The binder covers a mixed surface on its target, a PaaI family thioesterase: a helix bearing nonpolar side chains and arginines, strands with both nonpolar and charged residues, and the adjoining loops. It is a nanobody, and it meets this surface with all three CDR loops and part of its framework.

Target sequence: MIKDLMDAGWIHDPSEGFIAYLGGVWIRDTNGKKEFGFIAEERHANRNGVVHGGMLMTFMDRAFGMTSRLTSGAIRAATISLSHQFMTPMEIGQFATVTPRISRASGRTSFVDGTLFHGETPIMHAHGVWRLSSRPES

Starting binder: QVQLVQSGGGLVQAGGSLRLSCAASVRVSSLIFIGWYRQAPGKQRELVADIWKNGNLVYADSGKGRFTISRDNAKNTVYLQMNRLKPEDTAVYYCHALYTEKGSTLAWGQGTQVTVSS

Here is the predicted structure of the unmutated complex.
Amino acid sequence: MIKDLMDAGWIHDPSEGFIAYLGGVWIRDTNGKKEFGFIAEERHANRNGVVHGGMLMTFMDRAFGMTSRLTSGAIRAATISLSHQFMTPMEIGQFATVTPRISRASGRTSFVDGTLFHGETPIMHAHGVWRLSSRPES
Amino acid sequence: QVQLVQSGGGLVQAGGSLRLSCAASVRVSSLIFIGWYRQAPGKQRELVADIWKNGNLVYADSGKGRFTISRDNAKNTVYLQMNRLKPEDTAVYYCHALYTEKGSTLAWGQGTQVTVSS
């Protein structure tokens, strides 16, 4: 899987903190837009042996926040709200991806939506709002 | 913190050329991607071109065939050569990079105005 992802142009961002604890994220460009993915691992499993809903929500939060920064020029994006619709369970060992879409940006606010897919199977749809900032952390 | 310092830009007649430069405070080879976004008034920033850590070059359709991104690792600098410029290319151009060694830090340059007169 990892070699196939790299051959398809995916780059692993190991990140740090909470996201690194969860295994980081995969990033590539598709038609000028950043696409994000993650590989489901045993650390992500819930009691039923599928990916925990909290992991799905965390991944979407990360992907949408990054997209909000990329399209606005902001250094930071803080989540105001993020709503999720769980569609299909994600199995351990699967790779799922999202290409977030900015539905509206106005002032210091970004509205983002997207669907997380494994292949053609929709795992989760999400939509939310981000507060944008250009000040570096000091 | 990654710093990106831009140079180049300015006013040019349609059909002309410009070269933008972006110097990074860290090794360019340690970035997940580095390249250029642009922003016209009232619009979101859009990709122009990126160089990825794996060596892949990505060009948006708007500049494909006219723009060339390159890097000089010895100078920690990336360049955007823009040829056959059109009035539609008028925008502020921002160097940007994703830095992985201290987490996923997105950095932006200060921006440079490119104005293409007809």

All structures here are computed, so every effect on binding is a prediction rather than a measurement. Numbering runs sequentially along each chain and follows no antibody scheme.

At the start, binder Trp52 lies across the target's strands, binder Tyr37 and Asp50 bond with target Lys34, and binder Leu98, Leu106 and Trp108 rest on the helix. Each variant is built on the working design, the best so far, which is kept unless a variant beats it. Residues belong to the binder unless marked as the target's.

## Variant 1: Asn56Tyr

Problem: Is the Asn56Tyr variant predicted to bind worse than the starting design?

Solution: Yes, far worse. In CDR2, Asn56 only grazes target Gly9, and tyrosine finds no lasting contact. So small a loss does not explain so large a drop.

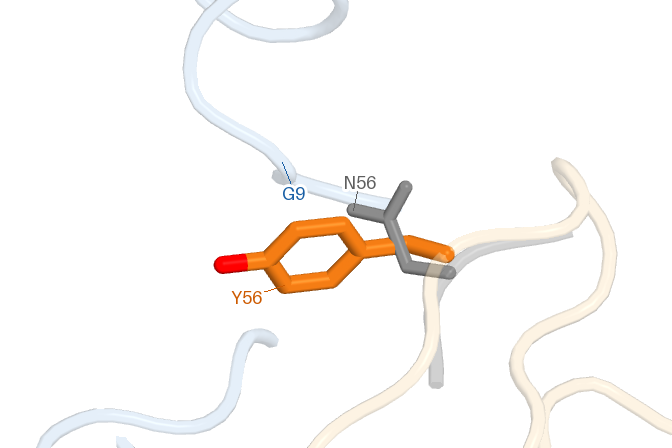
Asn56Tyr near target Gly9, with the old side chain gray, the new one orange and target residues blue. In every panel, a dashed line is a polar contact in that particular model; the description keeps to bonds found in a majority of the models.

## Variant 2: Leu98Phe

Problem: Can the Leu98Phe variant out-bind the working design in the model?

Solution: No, it ties. Leu98 in CDR3 rests on target Met66, while phenylalanine also reaches target Asp13 and Ile27. Lys102 gains a backbone hydrogen bond to target Glu16, yet the added contacts bring no net advantage.

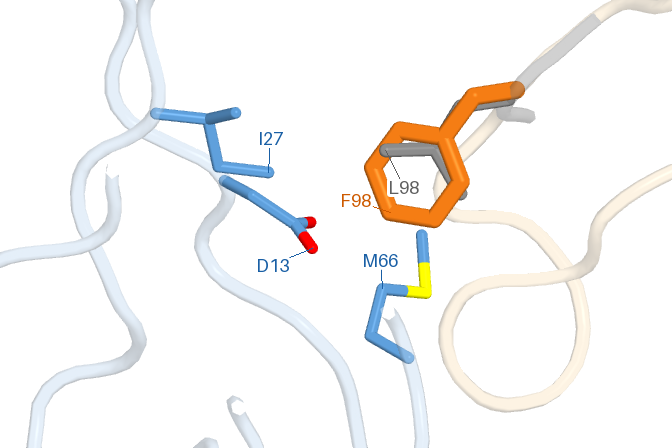
Leu98Phe with target Asp13, Ile27 and Met66.

## Variant 3: Lys102Gly

Problem: Would you expect Lys102Gly to help this binder engage the target?

Solution: No, predicted engagement seems unaffected. Lysine and glycine alike only brush target Glu16, suggesting that this CDR3 side chain contributes little.

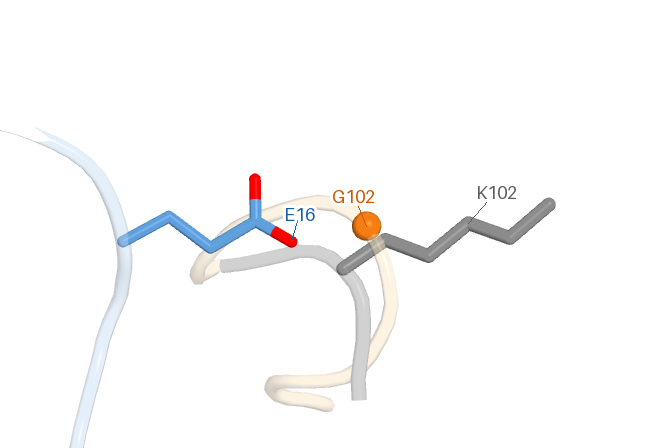
Lys102Gly beside target Glu16.

## Variant 4: Asn56His

Problem: Is the Asn56His variant computed to bind worse than the working design?

Solution: Yes, it is worse. Like tyrosine, histidine loses the faint touch on target Gly9. A bulky ring may suit this part of CDR2 poorly, though the contacts do not show why.

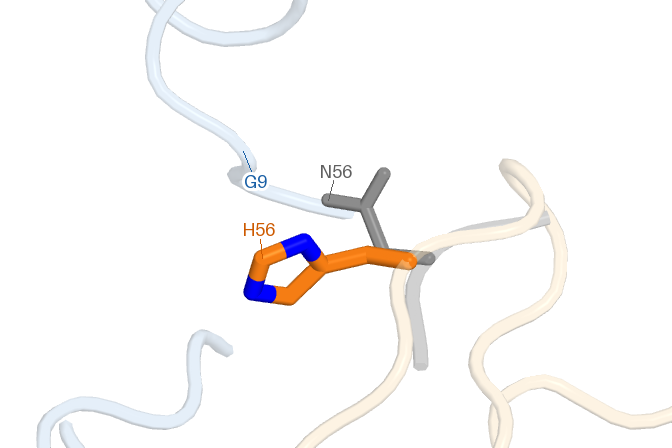
Asn56His near target Gly9.

## Variant 5: Lys102Gln

Problem: Can the Lys102Gln variant out-bind the working design?

Solution: No, the prediction is a tie. Glutamine skims target Glu16 just as lysine does, so the positive charge appears dispensable.

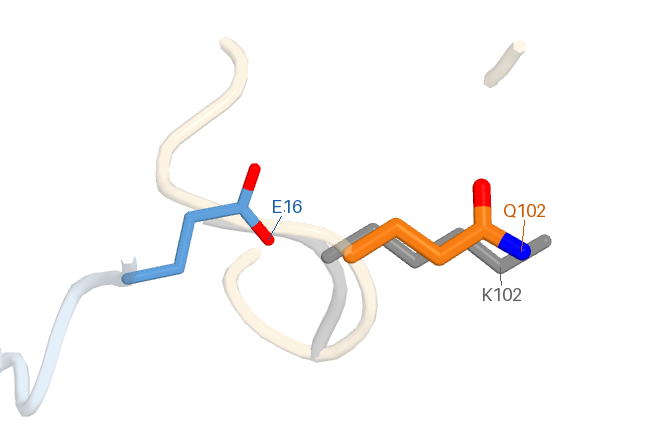
Lys102Gln beside target Glu16.

## Variant 6: Gly103Arg

Problem: Would you expect Gly103Arg to help engagement?

Solution: No, modelled binding stays about the same. Gly103 in CDR3 lightly touches target loop residues Ser15 and Glu16. Arginine lies against that glutamate and makes a backbone hydrogen bond with it, but Ile32 leaves target Asp13, possibly offsetting the gain.

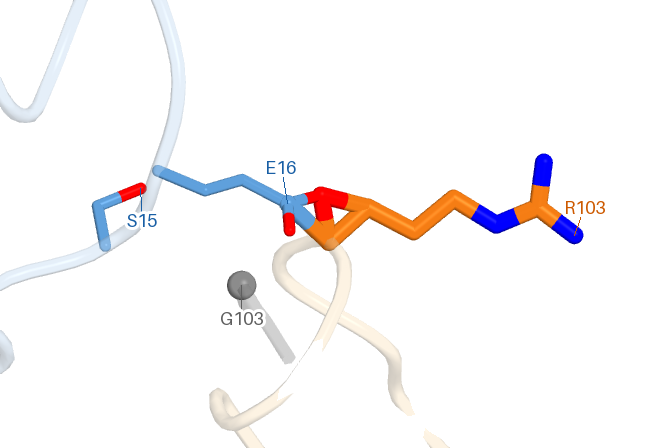
Gly103Arg with target Ser15 and Glu16.

## Variant 7: Thr100Tyr + Leu106Gln

Problem: Is Thr100Tyr + Leu106Gln predicted to bind worse than the working design?

Solution: Yes, far worse. Before these CDR3 replacements, Thr100 hydrogen-bonds to target Asp13 and Leu106 rests on target Arg69 and Leu70. Afterward, the binder cannot be placed reliably. Crowding by tyrosine or a polar amide against the helix could be responsible, but the two are not separated.

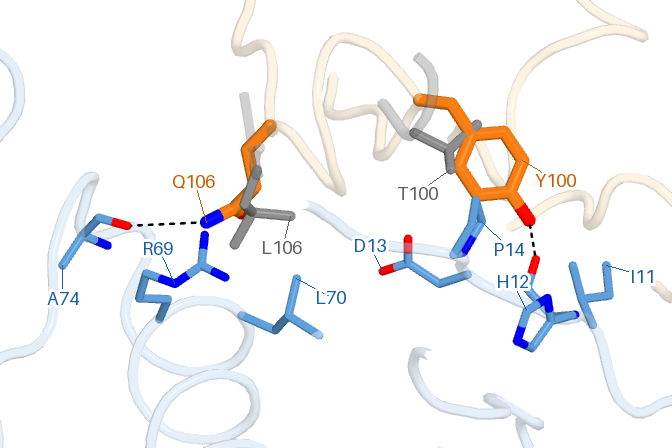
Thr100Tyr + Leu106Gln amid target residues including Asp13, Pro14, Arg69 and Leu70.

## Variant 8: Asn54Leu

Problem: Can the Asn54Leu variant out-bind the working design?

Solution: No, they are level in the model. Either side chain at this CDR2 position sits against target Ile11, and Trp52 adds a hydrogen bond to target Asp29. A more hydrophobic partner for the isoleucine apparently offers little.

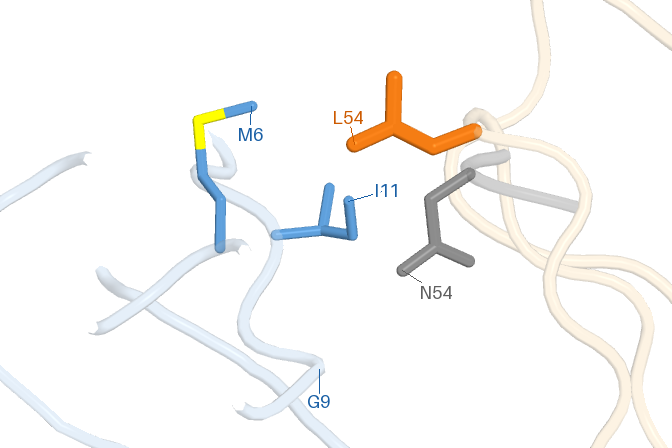
Asn54Leu with target Met6, Gly9 and Ile11.

## Variant 9: Phe33Asp + Leu106Lys

Problem: Would you expect Phe33Asp + Leu106Lys to help engagement?

Solution: No, it is predicted to hinder engagement severely. Phe33 in CDR1 normally leans on target Lys34, and Leu106 on target Arg69 and Leu70, but the variant has no dependable bound arrangement. Burying either charge may be costly, and the target arginine may repel lysine. Neither replacement can be blamed alone.

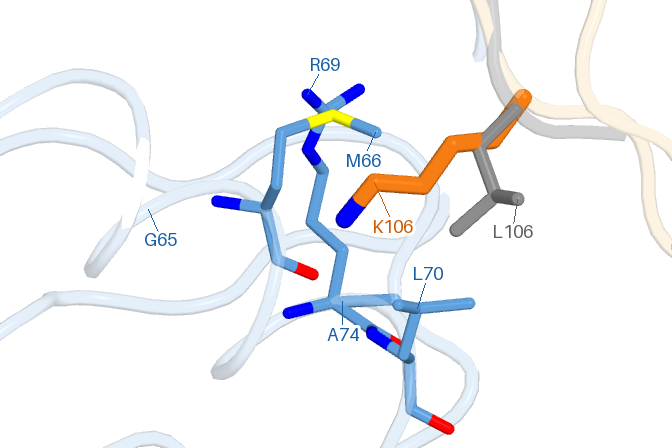
Leu106Lys near target Met66, Arg69 and Leu70, with the variant overlaid on the earlier design's pose.

## Variant 10: Phe33Trp + Leu106Phe

Problem: Is Phe33Trp + Leu106Phe predicted to bind worse than the working design?

Solution: No, it is better, and it becomes the working design. Trp33 keeps the contact with target Lys34 and adds target Ile27. Phe106 keeps target Arg69 and Leu70 and adds target Met66. Elsewhere, Gln44 meets target Thr71 and His96 meets target Leu70, while Trp108 loses its hydrogen bond to the backbone of target Gly73. Larger aromatic faces plausibly cover more nonpolar surface, though this pair does not reveal each replacement's share.

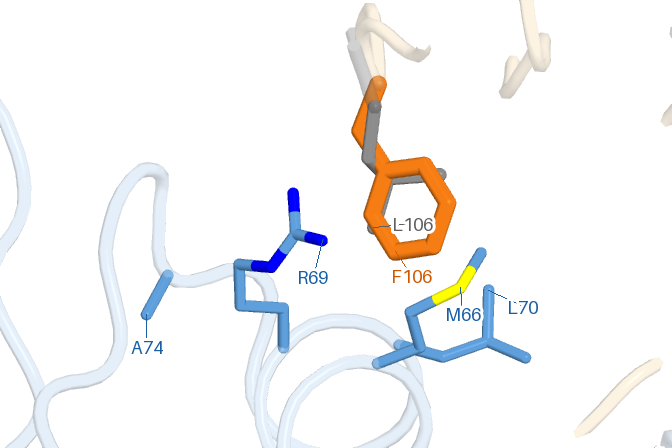
Leu106Phe with target Met66, Arg69, Leu70 and Ala74.

## Variant 11: Lys102Arg

Problem: Can the Lys102Arg variant out-bind the working design?

Solution: No, computed binding is about equal. Arginine turns a glancing contact with target Glu16 into a backbone hydrogen bond, but the position again seems indifferent to its side chain.

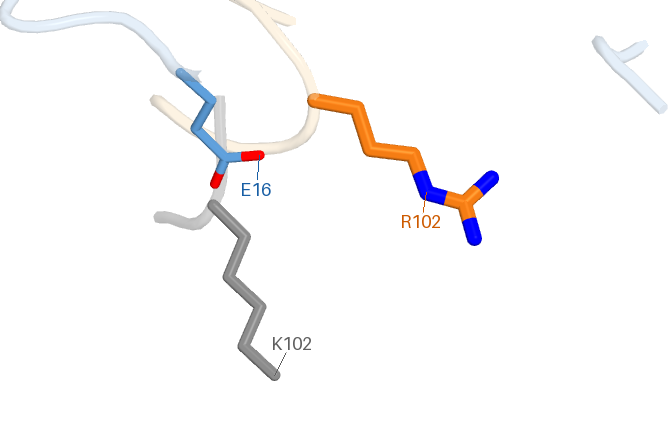
Lys102Arg beside target Glu16, with the old binder overlaid on the new pose.

## Variant 12: Trp33Met

Problem: Would you expect Trp33Met to help engagement?

Solution: No, the model says it should hinder engagement. Methionine loses target Ile27 and scarcely reaches target Lys34, and His96 parts from target Leu70. New hydrogen bonds from Trp52 to target Asp29 and from Lys102 to target Glu16 do not compensate. A slim, flexible chain probably cannot span the strands as the indole ring does.

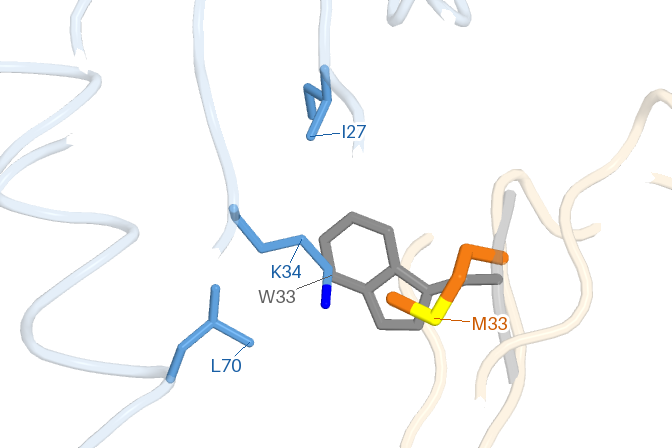
Trp33Met with target Ile27, Lys34 and Leu70.

## Variant 13: Trp33Met + Val58Pro

Problem: Is Trp33Met + Val58Pro predicted to bind worse than the working design?

Solution: Yes, far worse. Met33 trades target Ile27 and Lys34 for a faint touch on target Leu70, and Pro58 in CDR2 loses valine's contact with target Asp29. The binder shifts: Tyr37 leaves target Lys34 for the end of the helix, and Gln44 loses its packing and Arg45 its backbone hydrogen bond with target Thr71. Since Trp33Met alone costs less, proline probably adds harm, perhaps by distorting the backbone.

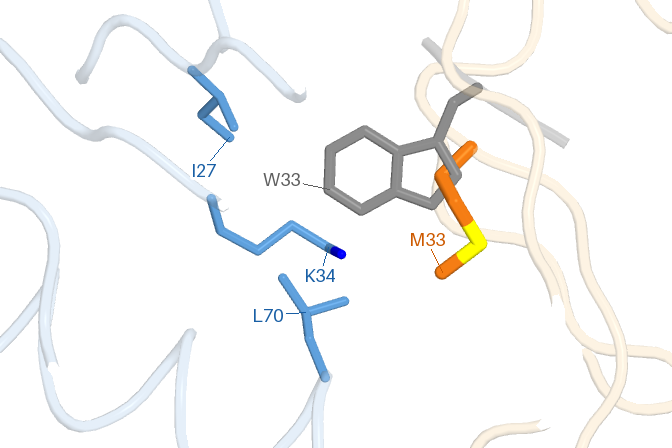
Trp33Met in the double variant, with target Ile27, Lys34 and Leu70.

## Variant 14: Leu98Ile

Problem: Can the Leu98Ile variant out-bind the working design?

Solution: No, its predicted binding falls short. Leucine rests on target Met66, whereas isoleucine only skims that residue and target Asp13. Trp33 gains target Leu70 and Trp108 hydrogen-bonds to the backbone of target Gly73 and Ala74, without making up the difference. Because phenylalanine is tolerated in variant 2, branching next to the backbone may be the difficulty.

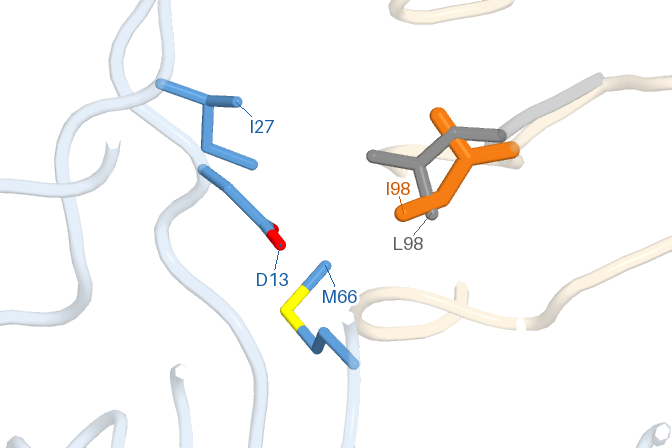
Leu98Ile with target Asp13, Ile27 and Met66.

## Variant 15: Asp50Lys + Asn54Arg

Problem: Would you expect Asp50Lys + Asn54Arg to help engagement?

Solution: No, predicted engagement falls sharply. In the working design's CDR2, Asp50 forms a salt bridge with target Lys34 and Asn54 rests on target Ile11. The variant yields no trustworthy placement. Setting lysine against lysine is a likely cause, although the arginine may contribute too.

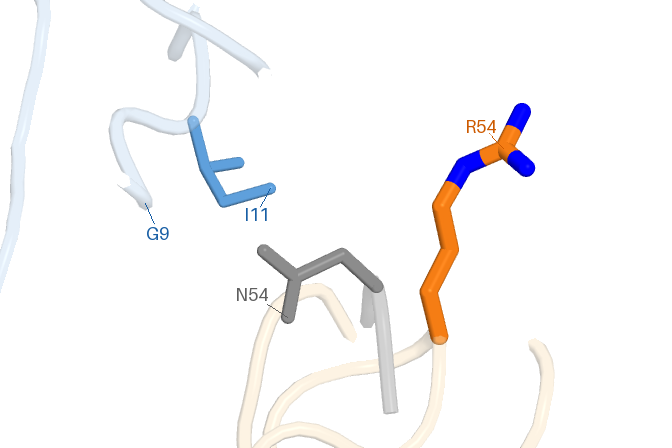
Asn54Arg near target Gly9 and Ile11, with the variant overlaid on the earlier design's pose.

## Variant 16: Thr105Asp

Problem: Is the Thr105Asp variant predicted to bind worse than the working design?

Solution: No, it is better, and the replacement is carried forward. Thr105 in CDR3 has no stable partner, while aspartate forms a salt bridge with target Arg69. Ser104 gains contact with target Ser15 but loses its hydrogen bond to target Arg62, and Leu98 comes off target Met66. The new charge pair seems to outweigh these losses.

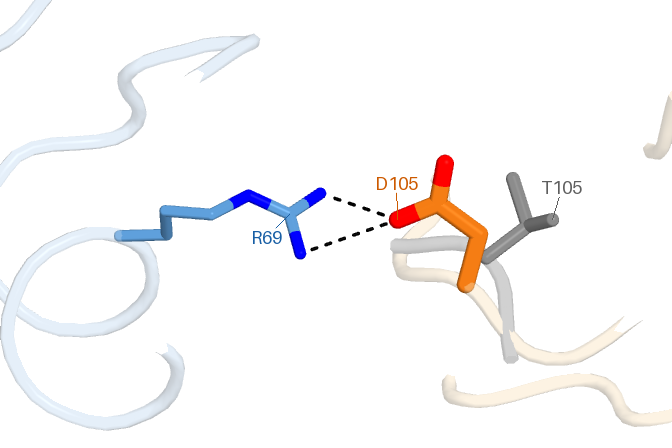
Thr105Asp with target Arg69.

## Variant 17: Phe106Leu

Problem: Can the Phe106Leu variant out-bind the working design?

Solution: No, it falls short in the model. Both side chains contact target Met66, Arg69 and Leu70, so their partners alone do not explain the result. Leu98 regains target Met66, and Asp50 comes close to the like charge of target Asp29. This reversal isolates a benefit of phenylalanine, perhaps from its broader face against the helix.

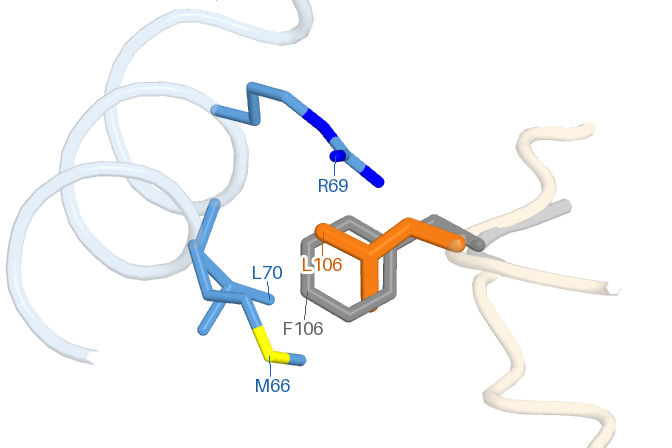
Phe106Leu with target Met66, Arg69 and Leu70.

## Variant 18: Trp33Leu

Problem: Would you expect Trp33Leu to help engagement?

Solution: No, it is expected to hinder engagement. Like methionine, leucine gives up target Ile27 and hardly reaches target Lys34. Asp50 also nears target Asp29. Hydrophobicity without tryptophan's reach appears insufficient here.

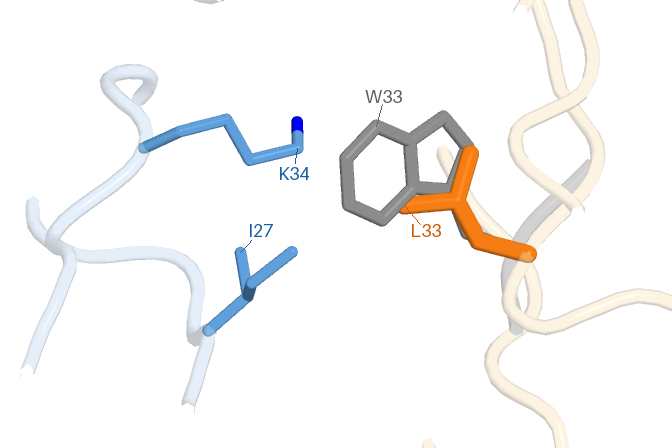
Trp33Leu with target Ile27 and Lys34.

## What this target wants

The best design overall is variant 16, carrying Phe33Trp + Thr105Asp + Leu106Phe. Its predicted binding is far better than the starting design's, and its interface is modelled with confidence.

Final binder: QVQLVQSGGGLVQAGGSLRLSCAASVRVSSLIWIGWYRQAPGKQRELVADIWKNGNLVYADSGKGRFTISRDNAKNTVYLQMNRLKPEDTAVYYCHALYTEKGSDFAWGQGTQVTVSS

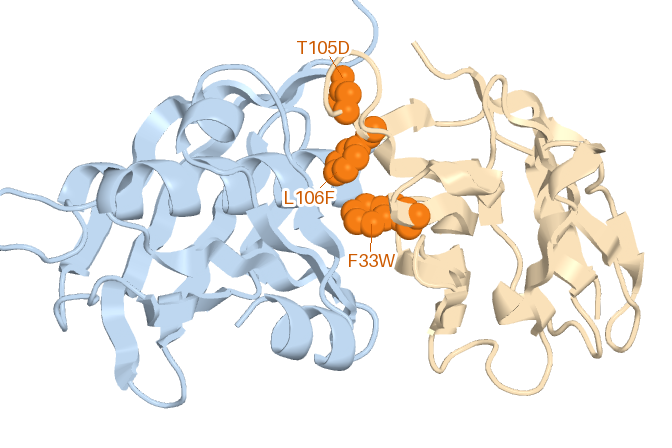
The final complex, with the target pale blue, the binder pale orange and side chains that differ from the start as orange spheres.

The predictions favor broad aromatic side chains at two sites: Trp33 over target Ile27 and Lys34, and Phe106 over target Met66, Arg69 and Leu70. They also favor acids facing the target's positive charges: Asp105 at target Arg69 and, on less direct evidence, Asp50 at target Lys34.

Around these, Trp52 spans the strands, Tyr37 and Trp108 meet target Leu70, Gln44 and Arg45 hydrogen-bond with target Thr71, and Ser104 with target Asp13. These positions support the modelled interface, but no variant tests them. Position 102 tolerates varied side chains, and Asn54Leu, Leu98Phe and Gly103Arg make little difference, so extra contacts alone do not promise a gain.

The predictions disfavor rings at position 56, isoleucine at 98, and smaller aliphatic side chains at 33 or 106. From paired replacements only, they also caution against proline at 58, positive charges at 50 and 54 together, and a polar or charged residue at 106 combined with Tyr100 or Asp33.